This site on the target poses a mixed chemical problem. Its middle is greasy, lined by L13, F14, V16, L19, I52, I60, L129, L133 and I136, while charged and polar groups ring it: R23 and R65, E56 and E59, N20, N137 and K119. A binder has to bury nonpolar side chains against the first group and still answer the charges of the second. The target is ethanolamine-phosphate cytidylyltransferase from the Burkholderia cepacia complex, an enzyme that makes CDP-ethanolamine. Structures and mutation effects alike are computed, the effects by scoring the modelled interface, and none is measured by experiment.

The target sequence: MRLVGYLSDTFDLFHVGHLNILRYAKEHCDYLVVGVATDELIHKTSGMHPVIPFNERLEIVRSVRSVDSAIADATGDWIDAWGVLQFDCLFDRAANVVSSAEKLGAGIAIPDVEVVHLKPLPTTSSASLRDTLESINRLARDVCFDVDPASLAIRRALQ

The binder is a small protein that meets the target with an N-terminal loop and two helices. It serves as the first lead: MPSDDRRITLDDLIELAEIQFRFLSRRAERADDEDDLEEVARLAASLIQQFDLHVELYREQNR

Modelled complex:
């Protein structure tokens, strides 16, 4: 592996927007390491608890084809991850990456860290939860345990 | 507005479905009691709802 990239997110209720940015990041590096925010970090920064616990969010991210390795992000500070990984690329939405690097750089060189600004995600669930209860009661059992997900996805996309 | 290189593809939808299936299968396999199985069913319902929204986004891109 020549070029190591780093990206961190909460990855709560993993969705296609998450998958899209991970594929984009992997297209710009040879080895993609992904930080997954811990439950404590999410609570500290947002005041909320994630729907999916950290250990399961980590397992989900590890199963993504574009992800080469996934680790805990307990601080939300990429400099902590860099100290361990010494990655070459940072995939970041914030323009302030340089100021954090300056703190680290005073005693440690950061060779070849390239900041790649992430494009806006096709996001948000402006999802209506109005149908959620009906789906939970009937559709979930049939889809989750009895139906091949790949076949289901193809059927949905072609409608 | 930024580039739309971030389009949703059919391969994205297929991979998402595979990921969700593996996650739910593992949780169901490790369920110790009926409360665990109810949690799996509730998560499945939430993930199916979310998946339907992703299919709608895919269609919007391709109209």

The first variant is R7M+L24N. R7, in the binder's loop, uses its own backbone to hydrogen-bond target N20; L24, in helix 1, has no steady target contact. Against the target, the R7M+L24N variant is predicted to perform worse than the current lead, which stays in place. Neither new side chain is placed with confidence, so the contacts don't say which mutation does the harm, or how.

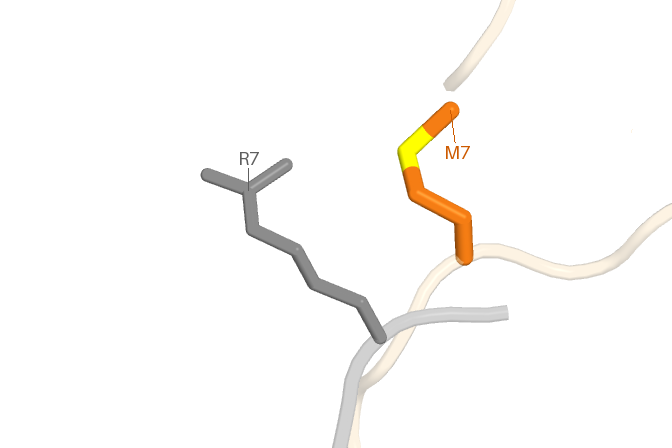
Close-up of R7M, with the old side chain in gray and the new one in orange; no target residue, which would be blue, is close enough to be drawn. These views use one predicted model apiece and draw its polar contacts as dashes; the text goes by what most predictions agree on, which may be fewer bonds.

Q20H changes a helix 1 residue that only grazes target F14. Computationally, the binder carrying Q20H binds favorably compared with the current lead, and it becomes the new lead. The H20 side chain now hydrogen-bonds to the backbone of F14, and this added polar contact may help. The whole pose also shifts, however, and F21 loses its contact with target P149, so the gain can't be pinned on one bond.

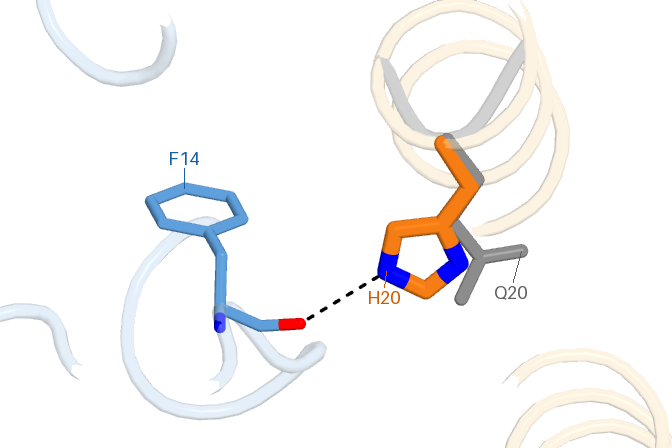
Close-up of Q20H beside target F14, with the old binder laid onto the new pose.

S46V+L47F alters two neighbors in helix 2. S46 lightly brushes target I136, and L47 has no steady contact. With the current lead as reference, the predicted affinity of the binder for the target increases following S46V+L47F, and the pair is carried forward. V46 now packs against L129, T132 and L133, and F47 against L13. Trading a small polar side chain for a nonpolar one suits such a greasy patch, though the two mutations are not separated. R6 and R42 also gain hydrogen bonds, to N20 and N137.

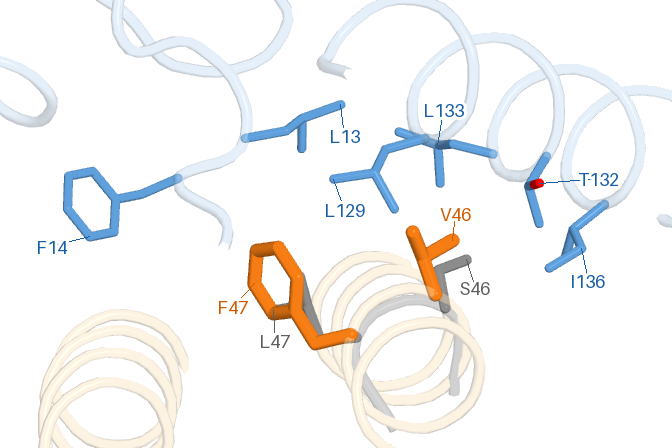
Close-up of S46V and L47F with target residues L13, F14, L129, T132, L133 and I136, the old binder laid onto the new pose.

A45L+H54V also falls in helix 2. A45 comes only marginally near target I136, while H54 packs against V16 and T124. Flagging A45L+H54V: it is probably tighter than the current lead, by prediction, and takes its place. L45 still makes only slight contact with I136, and V54 keeps V16 but drops T124. Hydrogen bonds from R6 and D12 to N20 disappear as well. The contact list therefore doesn't account for the improvement; a better nonpolar match to V16 is at most a guess.

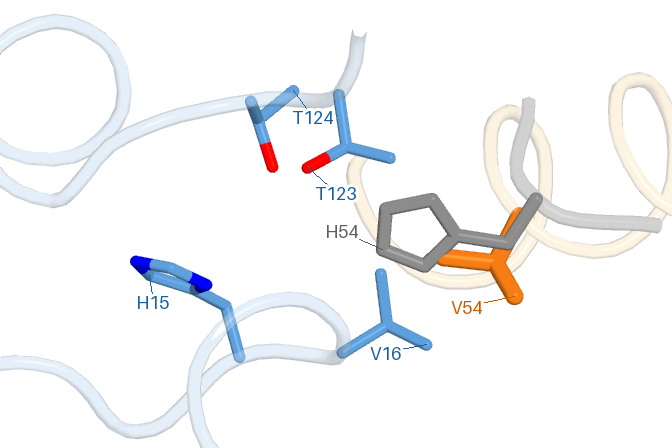
Close-up of H54V with target residues H15, V16, T123 and T124.

M1G+F23Y pairs a loop residue without steady target contact, M1, with F23 of helix 1, which packs against I52, E56 and I60. Against the target, the M1G+F23Y variant is predicted to perform on par with the current lead, so the lead is kept. Y23 holds all of its predecessor's packing and adds a hydrogen bond to E56, as its hydroxyl group allows. P2 also reaches Y24, and R6 regains its bond to N20. These extra contacts bring no clear predicted benefit here.

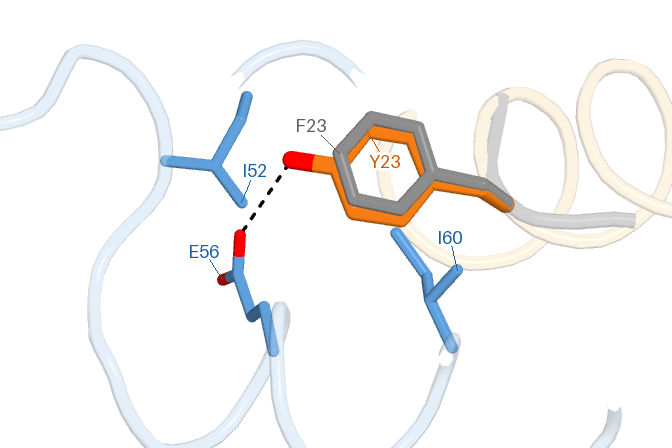
Close-up of F23Y with target residues I52, E56 and I60.

F23W puts a larger aromatic ring at the same position, where F23 of the lead packs against I52, E56 and I60. Computationally, the binder carrying F23W binds far less favorably than the current lead, and it is dropped. W23 still packs against I52 and I60 but no longer against E56; the pose shifts, and Q50 loses L129. The likely cause is size: tryptophan is bulkier than phenylalanine or tyrosine, and the site may not accommodate it.

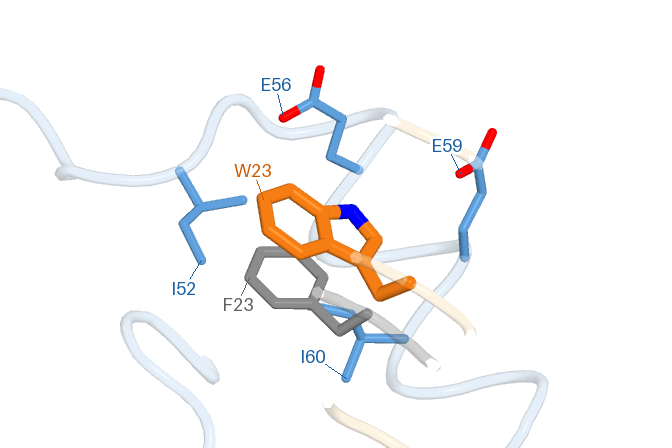
Close-up of F23W with target residues I52, E56, E59 and I60.

E34A removes a charged side chain near the start of helix 2 that has no steady contact with the target. Following E34A, the predicted affinity drops sharply relative to the current lead, which remains unchanged. A34 isn't confidently placed either. Nothing at the interface explains so large an effect; perhaps E34 matters to the binder's own fold, but the contacts can't show that.

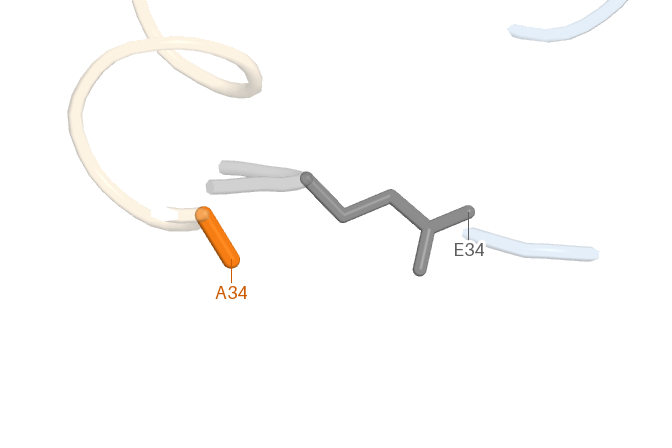
Close-up of E34A, with no target residue close enough to be drawn.

D12A+I19V+F23Y+E39H combines three helix 1 mutations with one in helix 2. D12 forms a salt bridge with target R23, I19 packs against F14, F23 packs against I52, E56 and I60, and E39 has no steady contact. The combination is probably tighter than the current lead, by prediction, and becomes the new one. A12 now packs against R23, V19 keeps F14, Y23 adds its hydrogen bond to E56, and H39 still touches nothing steadily. D11 and E15 both take up salt bridges with R23, which may make up for the charge lost at D12. D5 gains Y24, while R6 loses contacts with Y24 and K119. No single mutation can claim the gain.

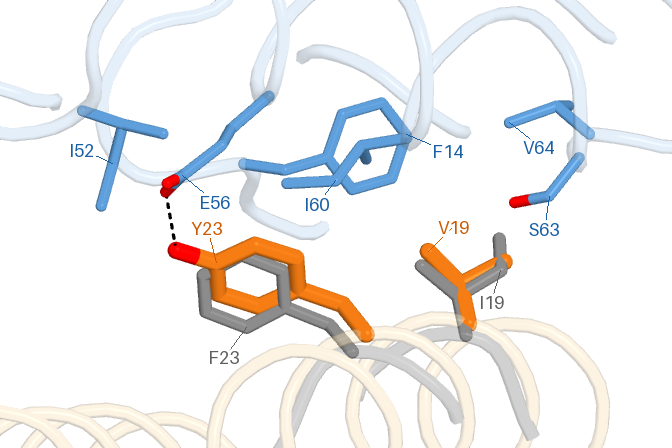
Close-up of F23Y and I19V with target residues F14, I52, E56, I60, S63 and V64.

D5P+Q50A touches the loop and helix 2. D5 hydrogen-bonds to and packs against target Y24; Q50 hydrogen-bonds to the backbone of F14 and V16 and packs against H15 and L129. The D5P+Q50A variant is predicted to perform about as well as the current lead, which is retained. P5 keeps its packing on Y24, and its backbone now hydrogen-bonds to N20. A50 only skims L129, as expected of so short a side chain. S3 gains a hydrogen bond to E27, which may offset part of the loss.

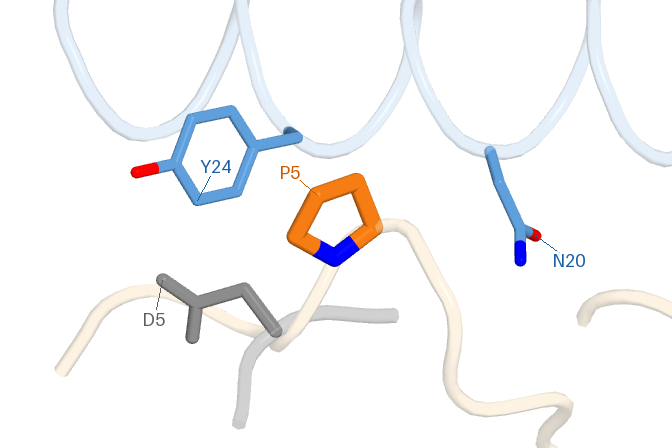
Close-up of D5P with target residues N20 and Y24, the old binder laid onto the new pose.

D5P is then modelled alone, again replacing a side chain that hydrogen-bonds to and packs against Y24. The binder carrying it is computed to bind comparably to the current lead, and no change is carried forward. P5 again packs against Y24 and bonds to N20 through its backbone, while I8 loses V16 and L45 loses I136. The retained nonpolar contact with Y24 may be enough to balance the missing acid.

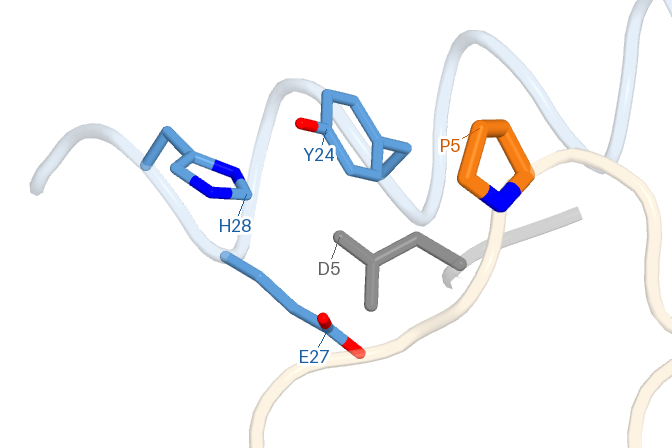
Close-up of D5P with target residues Y24, E27 and H28.

E15D+Y23H changes two central helix 1 positions. E15 packs against L19 and R65, forms a salt bridge with R23 and hydrogen-bonds to the backbone of R65; Y23 packs against I52, E56 and I60 and hydrogen-bonds to E56. Predicted affinity falls steeply against that of the current lead, which stands. D15 keeps L19 and salt bridges with both arginines but loses the bond to the R65 backbone, and H23 loses E56 altogether. D11 loses its salt bridges too, and I8 its contact with V16. Aspartate's shorter reach may contribute, but the two mutations can't be told apart.

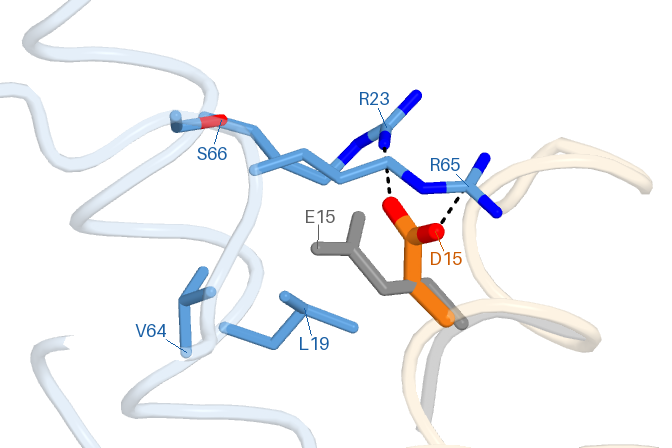
Close-up of E15D with target residues L19, R23, V64, R65 and S66.

D11K+L16V+E18D+R27P alters four contacting residues of helix 1. D11 forms salt bridges with R23 and R65, L16 packs against F14, H15 and V16, E18 pairs with R65, and R27 pairs with E56. This variant is probably much looser than the current lead, by prediction, and is set aside. None of the new side chains is confidently placed. Lysine at position 11 brings positive charge toward two arginines, and proline tends to disrupt a helix; either could contribute, but the shares are unknown.

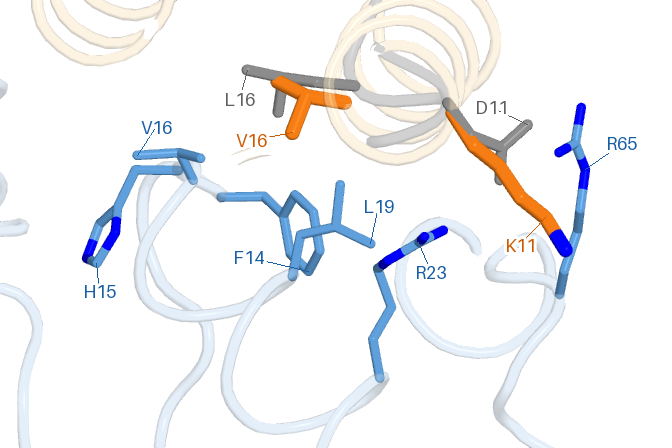
Close-up of L16V and D11K with target residues F14, H15, V16, L19, R23 and R65, the variant laid onto the earlier design's pose.

R42M+F47M returns to helix 2, where R42 packs against I136 and hydrogen-bonds to N137, and F47 packs against L13. Against the target, the pair is predicted to perform worse than the current lead, so the lead holds. M42 keeps I136 but, having a nonpolar side chain, can't replace the bond to N137; M47 has no steady contact. Both losses fit the result, and neither is isolated.

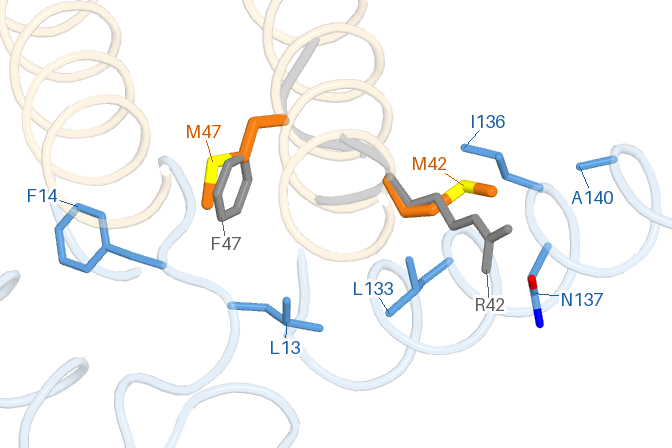
Close-up of R42M and F47M with target residues L13, F14, L133, I136, N137 and A140.

R6E+E15S+R27H+R42I reaches across the interface. R6 lies loosely near N20 and the K119 to P122 stretch, E15 engages L19, R23 and R65, R27 forms a salt bridge with E56, and R42 contacts I136 and N137. Computationally, this binder binds far less favorably than the current lead, which is left as it was. No replacement is confidently placed. Losing charges that pair with R23, R65 and E56 is a plausible reason, though the group can't be divided.

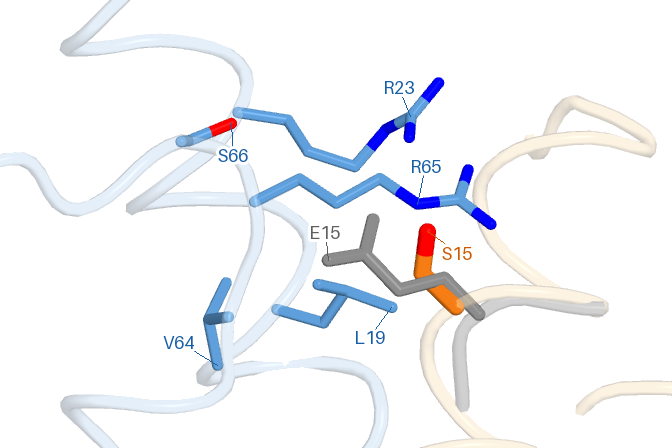
Close-up of E15S with target residues L19, R23, V64, R65 and S66, the variant laid onto the earlier design's pose.

D5E+R6T+Q49R+Q50A mixes loop and helix 2 mutations. D5 contacts Y24, R6 sits loosely by N20 and the K119 to P122 stretch, Q49 grazes T132, and Q50 bonds to the backbone of F14 and V16 while packing against H15 and L129. Predicted affinity is maintained relative to the current lead, which is not replaced. E5 packs against Y24 and K119, with hydrogen bonds to N20 from its backbone and to the K119 backbone from its side chain. T6 packs against L121, R49 still grazes T132, A50 skims L129, and D4 gains Y24. The new loop contacts may offset what Q50 gives up.

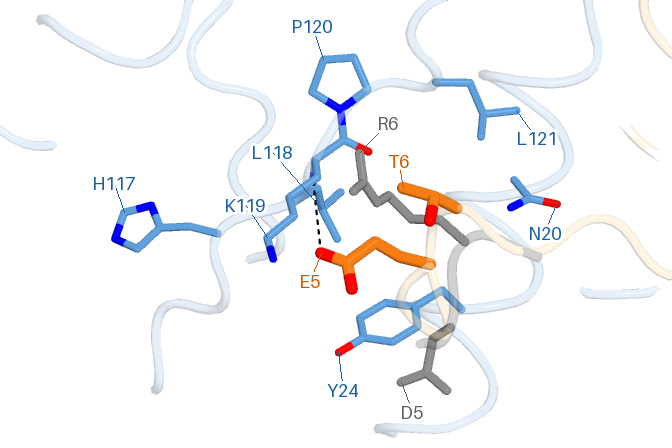
Close-up of D5E and R6T with target residues N20, Y24, H117, L118, K119, P120 and L121.

L57P replaces a helix 2 leucine that packs against target T123. It is probably looser than the current lead, by prediction, and isn't adopted. P57 has no steady contact, and D5 loses its packing on Y24, although Q50 gains T124. Proline's poor fit within a helix is the likely reason.

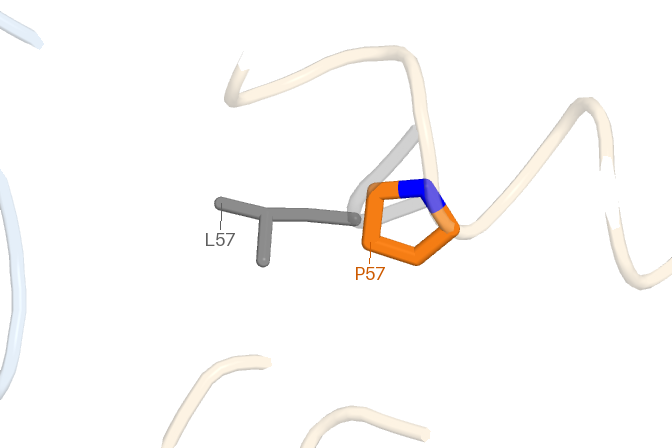
Close-up of L57P, the old binder laid onto the new pose, with no target residue close enough to be drawn.

R6G+Q50A+D52A+L53E trims the loop and helix 2. R6 sits loosely by N20 and the K119 to P122 stretch, Q50 bonds to the backbone of F14 and V16 and packs against H15 and L129, D52 has no steady contact, and L53 grazes T123. The variant is predicted to perform on par with the current lead, which keeps its place. G6 stays near N20 and L121, A50 skims L129, A52 and E53 have no steady contact, and L57 loses T123. Most of these side chains contribute only lightly to begin with, which may be why their loss costs little.

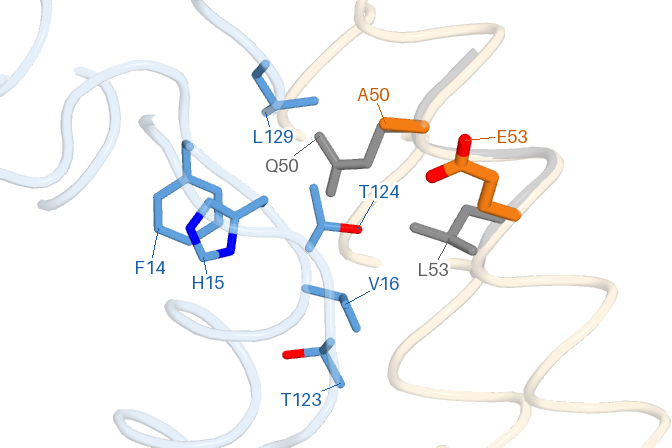
Close-up of Q50A and L53E with target residues F14, H15, V16, T123, T124 and L129.

The best design overall is therefore the one that gained D12A+I19V+F23Y+E39H on top of the earlier accepted mutations. It is predicted to bind far better than the starting design: MPSDDRRITLDALIELAEVHFRYLSRRAERADDEDDLEHVARLALVFIQQFDLVVELYREQNR

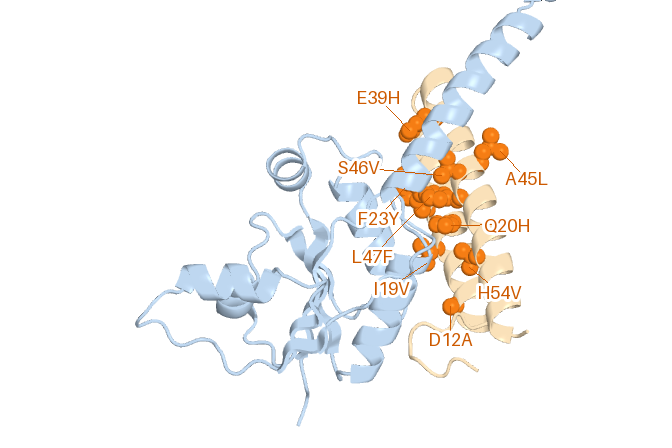
The whole final complex, with the target in pale blue, the binder in pale orange, and the side chains that differ from the start as orange spheres.

What does this target want from a binder? The predictions favor a nonpolar face that meets its greasy middle: L16 near F14 and V16, V19 on F14, V46 on L129 and L133, F47 on L13, and V54 on V16. Position 23 favors a mid-sized aromatic. Phenylalanine and tyrosine both serve, tryptophan alone is predicted to be much worse, and histidine fares badly, though only alongside E15D. Around this core, charges should be matched: acids at 11, 15 and 18 facing R23 and R65, and arginines at 26, 27 and 30 facing E56 and E59. Changes at 11, 15, 18 and 27 were modelled only in combinations, so their individual weights remain uncertain. R42, which bonds to N137, carries the same doubt.

Other positions are more forgiving. Position 5 accepts aspartate, glutamate or proline, all of which keep packing on Y24, and position 50 tolerates alanine in every combination that includes it. R6 can become threonine or glycine in company; glutamate there appears only in a group that fares badly. The predictions advise against proline at 57, and against assuming that a residue without target contacts is free to change, since E34A is costly for reasons the interface doesn't reveal.